# Varying a nanobody at the active-site face of thioredoxin

The active-site face of bacterial thioredoxin offers no deep pocket. A binder has to work with an exposed tryptophan, a shallow hydrophobic patch, open backbone edges and nearby carboxylates, burying nonpolar surface without stranding polar groups. Every structure here is computed, and every outcome reflects a model's assessment of the interface rather than a measurement.

Target sequence: MSVEKLTAESFEKEVLLSDKPVLIDFFATWCGPCKMLAPVIDELAKEKTDIKVFKVDVDEQGELAGRFGVYSIPTIITFKDGKQYKKAVGYQPKAGLLKLVE

Starting nanobody: QWQLVESGGGLVQAGGSLRLSCTASGFTLIIVRTGWYRQTAGNEREWVAAISRGGSTYYADSVKGRFTISRDNAKNTVYLQMNSLKPEDTAVYYCAAHVEDRSPPPVIRFYWGQGTPVTVSS

Backbone model:
């Protein structure tokens, strides 16, 4: 199952009100490093049932990208208890993604 | 230091046309993907159109058939031809260069112009 896309409308419910940690991949469909990251994100989402994993298309969701200061892609932002927890810019191997939710 | 400068905005009646320009200095636009975006007051910046390094063009559904993106390599300029304009097209229009930084970790960085306002009256 592929990682679900978020919208500005679903963000509060799915991220801010989540009782699990949330990992969000900010991407664009034309972005080479984002394409390199996508299978790593998919693998993480399948393996870690104790977190929620989403993606945000920055061309579709400019408000979300702007709200979180996303000026580069991919950018990964995690949330715990409705608060921003960690942020990483650029491609991340799986170990790097795991550190963002730990 | 390199920059993008948008121009060509203004007031136009619904059904009219405008051509926006995005001119680069300090770098060559043919080596980057260039996009046009727009933003209304209090709202998100939305993608409108893009031209790849290879010249392929892409459009948001809301503008497809009405807007055309093109590039003049000799003038180092990307254009957005906007036809059949609607009041909903009123926004500040921005161009952005999508610059790949291949240093680990690989990333695409966005560099923006300052914007050019477009108003479409009904």
């Amino acid at each position: 199952m592929s990682v679900e896309k978020l919208t500005a409308e679903s963000f509060e419910k799915e991220v801010l009100l989540s009782d699990k940690p949330v990992l969000i991949d900010f991407f664009a469909t034309w972005c080479g490093p984002c394409k390199m990251l996508a299978p790593v994100i998919d693998e993480l989402a399948k393996e870690k049932t104790d977190i929620k994993v989403f993606k945000v298309d920055v061309d579709e969701q400019g408000e979300l990208a702007g709200r979180f200061g996303v000026y580069s892609i991919p950018t990964i932002i995690t949330f715990k208890d409705g608060k921003q927890y960690k942020k990483a810019v650029g491609y991340q191997p799986k170990a790097g993604l795991l550190k963002l939710v730990e | 230091q390199w920059q993008l400068v948008e121009s060509g905005g203004g007031l136009v009646q619904a059904g009219g046309s405008l051509r926006l320009s995005c001119t680069a200095s300090g770098f060559t636009l043919i080596i980057v993907r260039t996009g046009w975006y727009r933003q209304t007051a209090g709202n998100e910046r939305e993608w409108v159109a893009a031209i790849s390094r290879g010249g392929s063009t892409y459009y948001a559904d809301s503008v497809k058939g009405r807007f055309t993106i093109s590039r003049d390599n000799a003038k180092n300029t990307v254009y957005l031809q906007m036809n059949s304009l609607k009041p909903e097209d009123t926004a500040v229009y921005y161009c952005a260069a999508h610059v790949e930084d291949r240093s680990p970790p690989p990333v695409i960085r966005f560099y923006w112009g300052q914007g050019t306002p477009v108003t479409v009256s009904s």

Numbering runs sequentially along each chain, without an antibody scheme. The nanobody's CDR3 lies across target W30, P33, Y71 to I73 and G90 to Y91, while framework Y37, W47 and E44 meet target D59 and E63. Mutations are always in the binder, and each design is compared with the reference, the best so far, initially the starting sequence.

## R33W/V107N

R33, in CDR1, lies against target W30, and V107, in CDR3, touches target S72, I73 and G90. Predicted affinity decreases sharply. The model cannot place this binder reliably, and either mutation could be responsible.

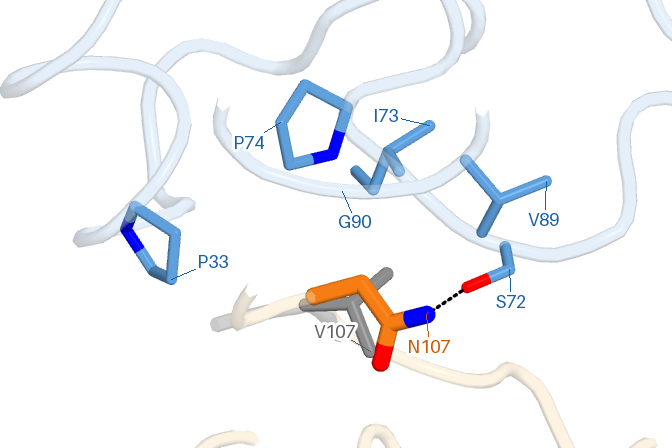
V107N, with the old side chain gray, the new one orange and target residues, including S72, I73 and G90, blue. Throughout, dashed lines are the polar contacts of just the one model drawn; a bond that most other predictions lack is treated as absent in the text.

## R33S

Serine alone replaces the arginine resting on target W30. The design ranks far lower, with no dependable binding geometry. Serine is probably too short to cover the indole.

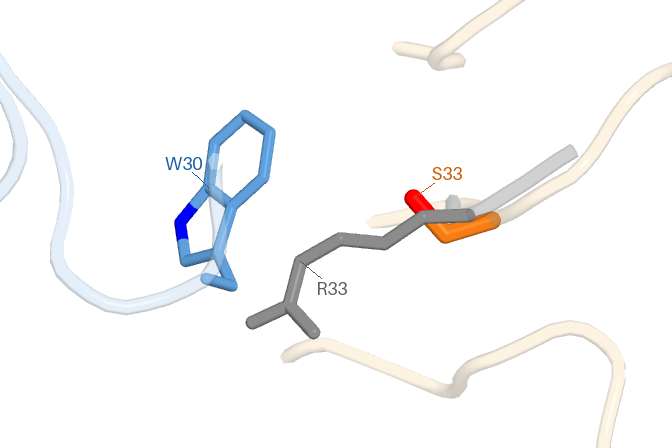
R33S overlaid on the reference pose, beside target W30.

## R33W/V107T

Tryptophan replaces the arginine on target W30, and threonine the similarly shaped valine on target S72, I73 and G90. The modelled interaction gets much weaker. The pose is uncertain, and the two effects cannot be separated.

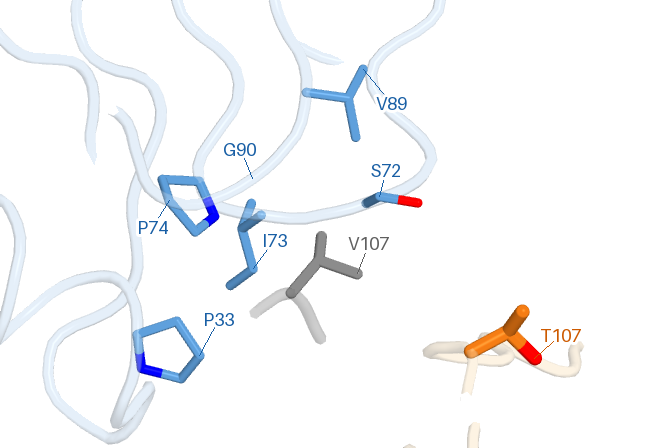
V107T overlaid on the reference pose, near target S72, I73 and G90.

## R33P/V107A

The same positions, facing target W30 and the S72/G90 patch, take smaller side chains. Predicted affinity decreases. The new proline makes no stable contact, and A107 only grazes target P33, I73, P74 and G90. Binder F110 also leaves W30, and although binder R53 now touches that ring, it apparently cannot compensate.

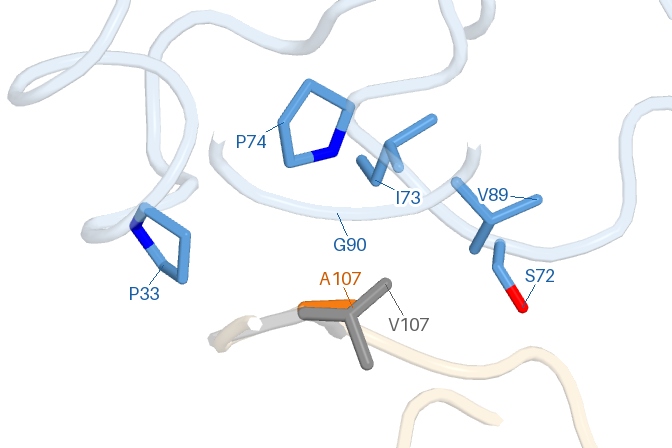
V107A among target P33, I73, P74 and G90.

## R33L/V107L

Leucines replace both the arginine on target W30 and the valine on target S72, I73 and G90. This design ranks far lower. It has no trustworthy pose, suggesting that hydrophobicity alone is insufficient at this pair of positions.

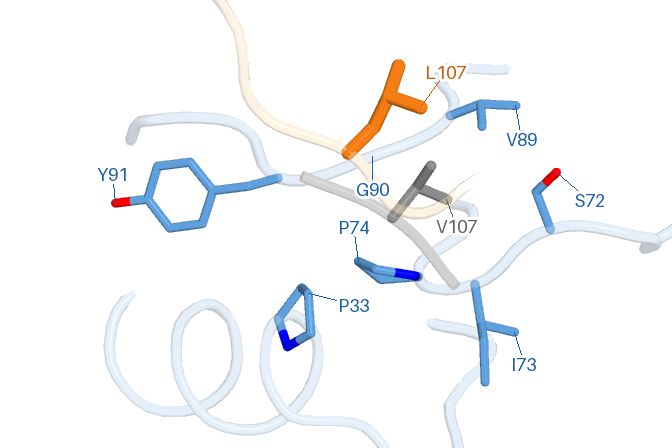
V107L near target S72, I73, V89 and G90.

## R33Y/F110M

Both old residues touch target W30; F110, in CDR3, also contacts target V58 and I73 and shares a backbone hydrogen bond with Y71. There is a large decrease in predicted affinity. Docking is unresolved, perhaps because neighbours of W30 change together.

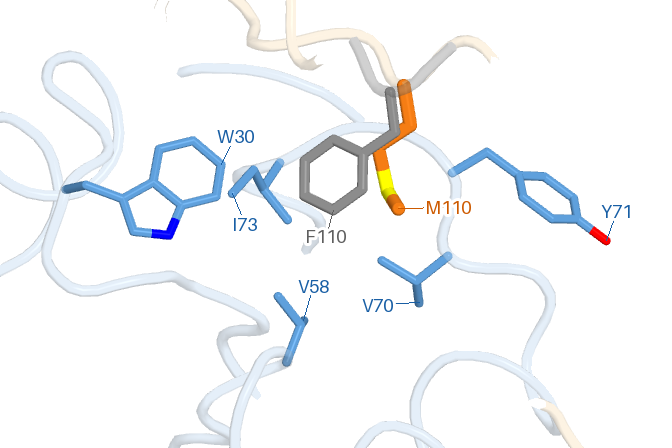
F110M with target W30, V58, Y71 and I73.

## I108W

I108, in CDR3, nestles among target W30, C31, P33 and I73, its backbone bonded to that of I73. With tryptophan, the modelled interaction gets far weaker. No convincing complex emerges; the indole is probably too bulky for this hollow.

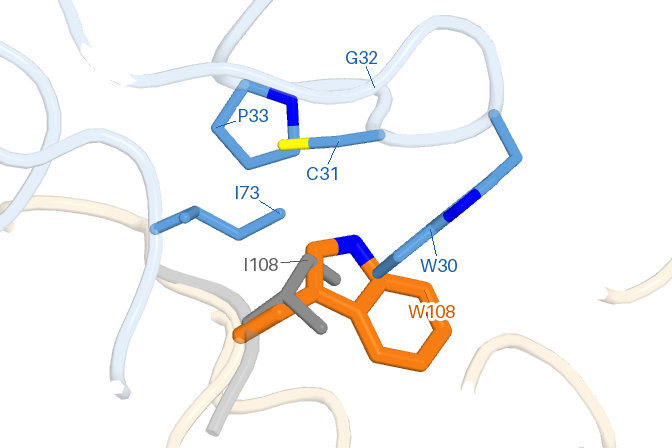
I108W against target W30, C31, P33 and I73.

## R33W/I108L

R33 and I108 both lean on target W30, and the latter now changes only its branching. The pair ranks much lower, without a settled pose. Since every earlier replacement of R33 also accompanies a decline, leucine cannot be singled out.

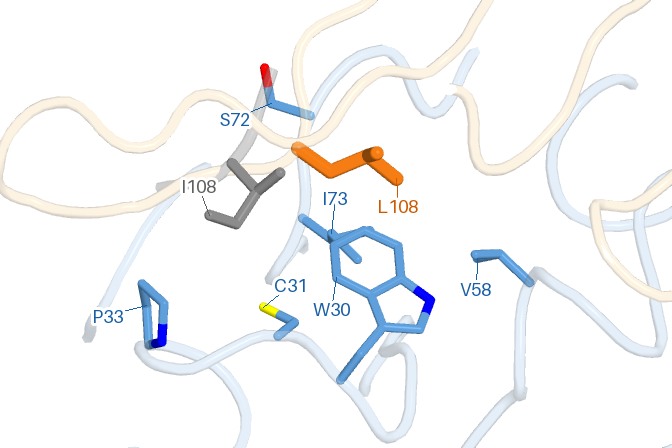
I108L beside target W30, C31, P33 and I73.

## R33A

Alanine trims the side chain on target W30 to a methyl group. Predicted affinity decreases steeply, and the binder's placement becomes unreliable. Arginine's reach and flat, cationic tip plausibly suit an indole with acidic neighbours in a way none of these substitutes can.

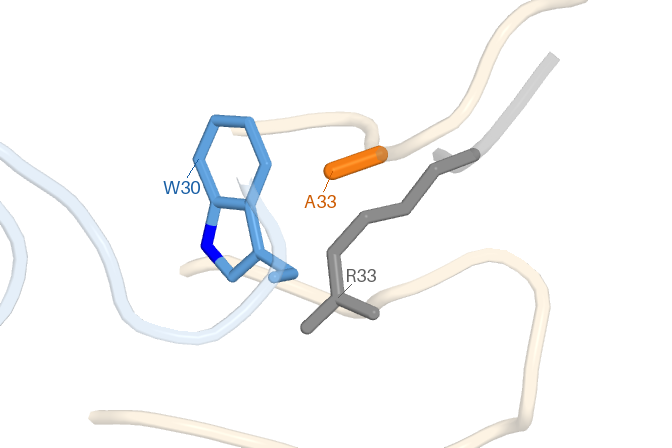
R33A next to target W30.

## R109H

R109, in CDR3, only brushes target Y71 and S72. With histidine, predicted affinity increases, and this design becomes the reference. H109 hydrogen-bonds to target S72, although binder V107 loses contact with I73. The shorter, less flexible side chain probably holds its polar atoms closer to the serine.

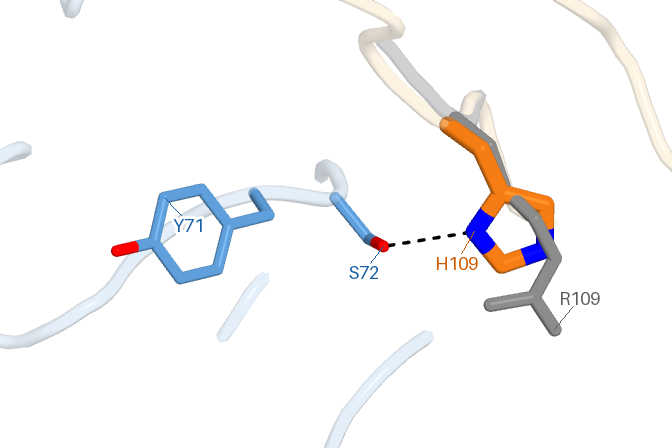
R109H with target Y71 and S72.

## P105V/I108A

P105, in CDR3, rests on target G90 and Y91, while I108 fills the hollow between target W30 and I73. The modelled interaction gets much weaker. V105 touches only G90, A108 keeps only its backbone bond, and the pose shifts. Lost packing likely outweighs a new salt bridge from binder R33 to target D59.

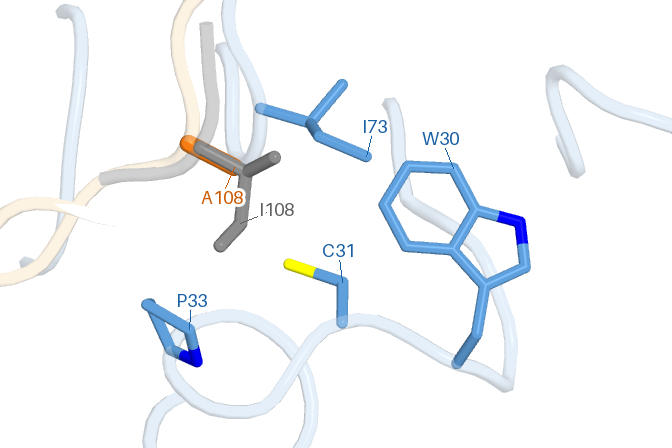
I108A facing target W30, C31, P33 and I73.

## V107L/F110R

In the reference, V107 touches target S72 and G90, and F110 lies against W30, Y71 and I73. This design ranks lower. L107 meets target V89 and G90, while R110 keeps the backbone bond and forms a salt bridge with target D59. That ion pair may not repay the lost aromatic packing, though leucine could also contribute.

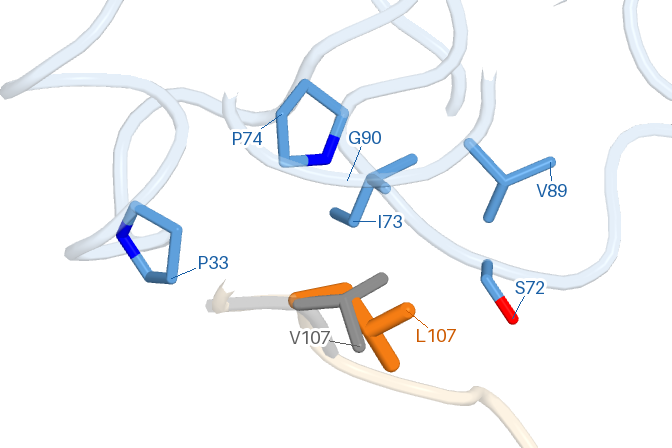
V107L alongside target S72, V89 and G90.

## I108N

A small amide replaces the isoleucine contacting target W30, C31, P33 and I73. Predicted affinity decreases. N108 retains W30 and the backbone bond to I73 but loses the other packing, probably because it is both short and polar.

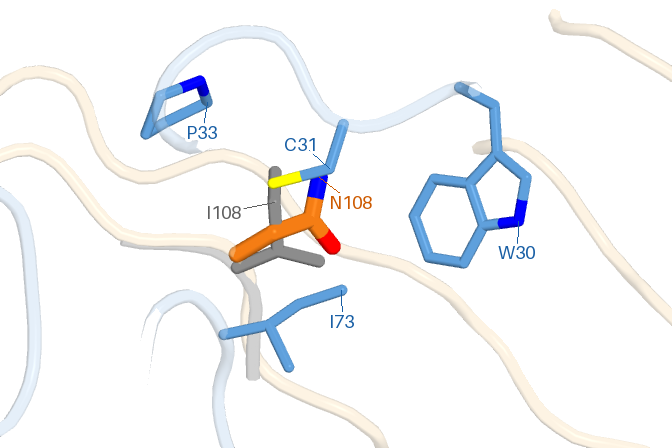
I108N among target W30, C31, P33 and I73.

## H98N/S103G

Within CDR3, H98 touches target W30, whereas S103 has no persistent partner. The modelled interaction gets stronger, so both mutations join R109H in the reference. N98 still touches W30 and G103 remains free of the target, so the contacts do not explain the gain.

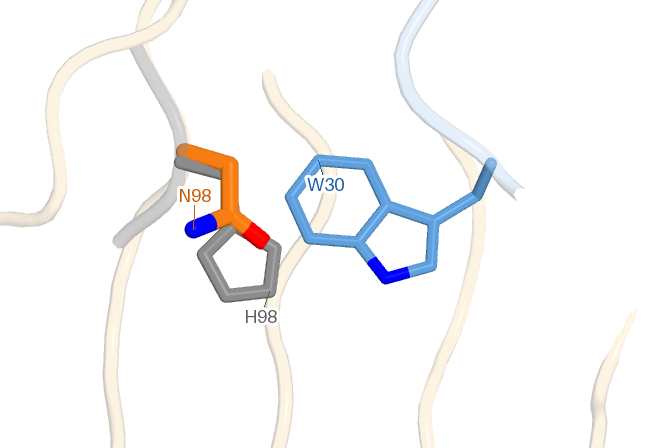
H98N beside target W30.

## R33A/N98Y

R33 and N98 both contact target W30; one shrinks while the other grows. The design ranks far lower and cannot be positioned with confidence. Tyrosine apparently fails to replace what the arginine supplies.

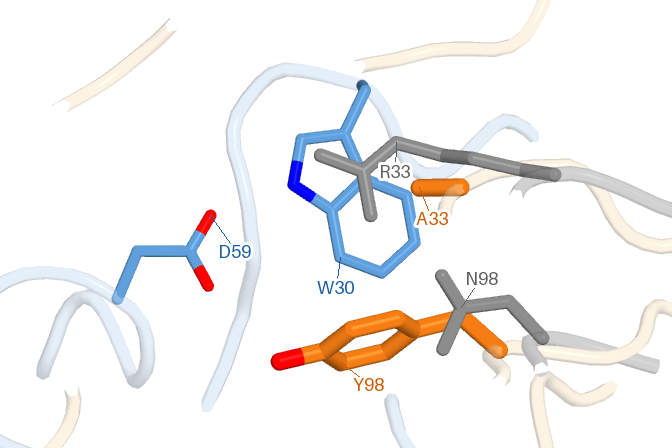
R33A/N98Y with target W30 and D59.

## P105S

Serine replaces the proline lying on target G90 and Y91. Predicted affinity is essentially unchanged, and the reference stays. S105 hydrogen-bonds to the Y91 backbone and binder V107 regains target I73, plausibly offsetting the lost proline packing.

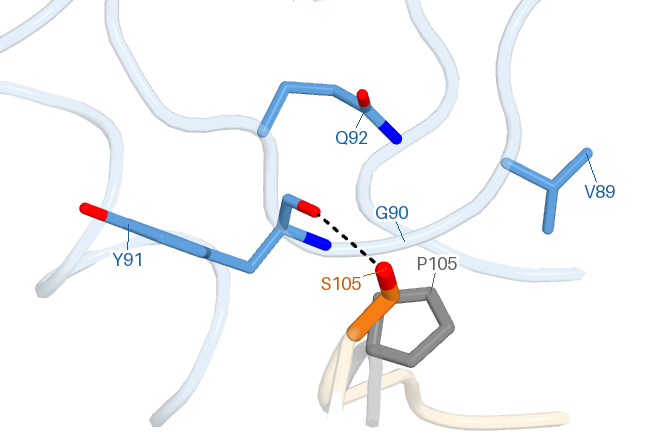
P105S near target G90 and Y91.

## P105I/I108Q

P105 sits on target G90 and Y91, and I108 on W30, C31 and P33. The design ranks about level with the reference and is not carried forward. I105 touches G90, Q108 keeps target P33 and the I73 backbone bond, and binder R33 gains a salt bridge to target D59. That bridge may compensate for the reduced packing; in this combination, a polar residue is tolerated at 108.

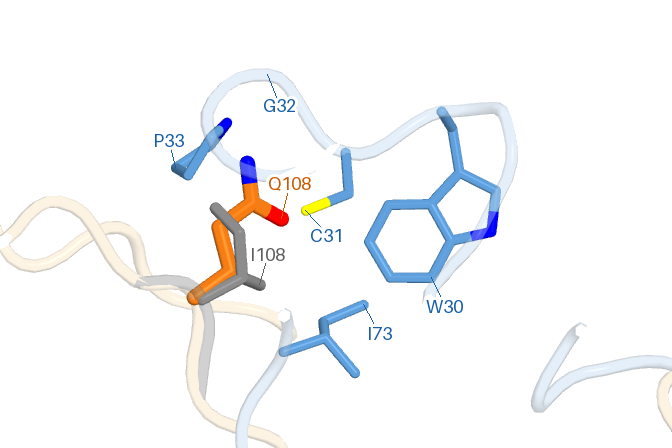
I108Q with target W30, C31, P33 and I73.

## R33S with H109, N98 and G103 in place

The arginine on target W30 again becomes serine. The modelled interaction gets far weaker, leaving no credible pose. The CDR3 changes evidently do not relieve the dependence on R33.

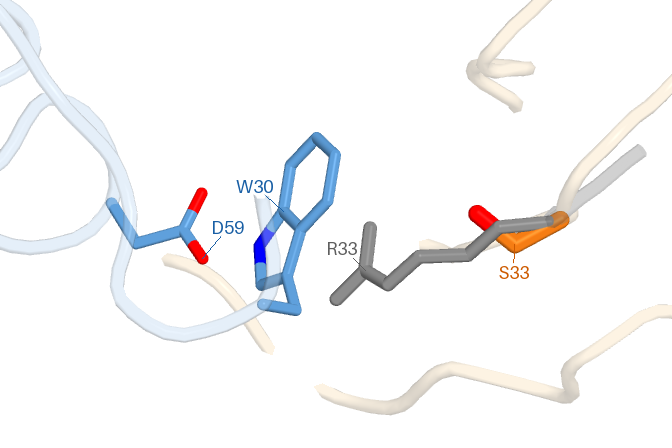
R33S superimposed on the reference pose, with target W30 and D59.

## P106I/F110Y

P106, in CDR3, touches target P33 and Y91, while F110 contacts target W30, V58, Y71 and I73. Predicted affinity increases, and both mutations are kept. I106 lies against target P33 and M36, Y110 preserves the ring contacts while hydrogen-bonding to target D59, and both keep their backbone bonds. Binder R33 gains a salt bridge to D59 and binder E44 a bond to the target G62 backbone, while binder W47 leaves D59 and I108 leaves target C31. The added hydroxyl is an attractive explanation, but neither mutation is tested alone.

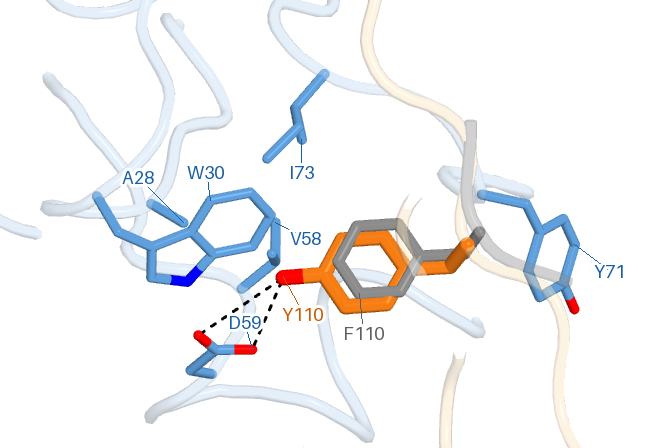
F110Y surrounded by target W30, V58, D59, Y71 and I73.

## The design with H98N/S103G/P106I/R109H/F110Y

This last reference is the best of the series, ranking far higher than the start, with a confidently predicted interface.

Final sequence: QWQLVESGGGLVQAGGSLRLSCTASGFTLIIVRTGWYRQTAGNEREWVAAISRGGSTYYADSVKGRFTISRDNAKNTVYLQMNSLKPEDTAVYYCAANVEDRGPPIVIHYYWGQGTPVTVSS

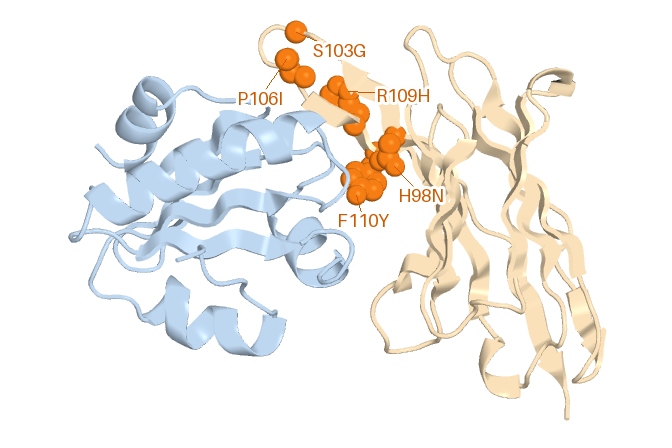
The final complex, with the target pale blue, the binder pale orange and side chains that differ from the start as orange spheres.

## What this thioredoxin wants from a binder

The predictions favor a CDR3 whose backbone at 106, 108 and 110 pairs with target Y91, I73 and Y71, and side chains that surround target W30. Arginine at binder 33 is the clearest preference, covering W30 and reaching target D59, which framework Y37 also engages. Isoleucine suits 108, although glutamine is tolerated alongside P105I. Position 110 does best with an aromatic ring, especially tyrosine accompanied by isoleucine at 106. Histidine at 109 provides a bond to target S72, and N98 with G103 is favored as a pair. Position 105 is more permissive, while valine at 107 is a cautious choice, never having been changed alone.

The predictions argue against replacing R33, against tryptophan or asparagine at 108 and, less directly, against shrinking 108 to alanine or trading the ring at 110 for a charge.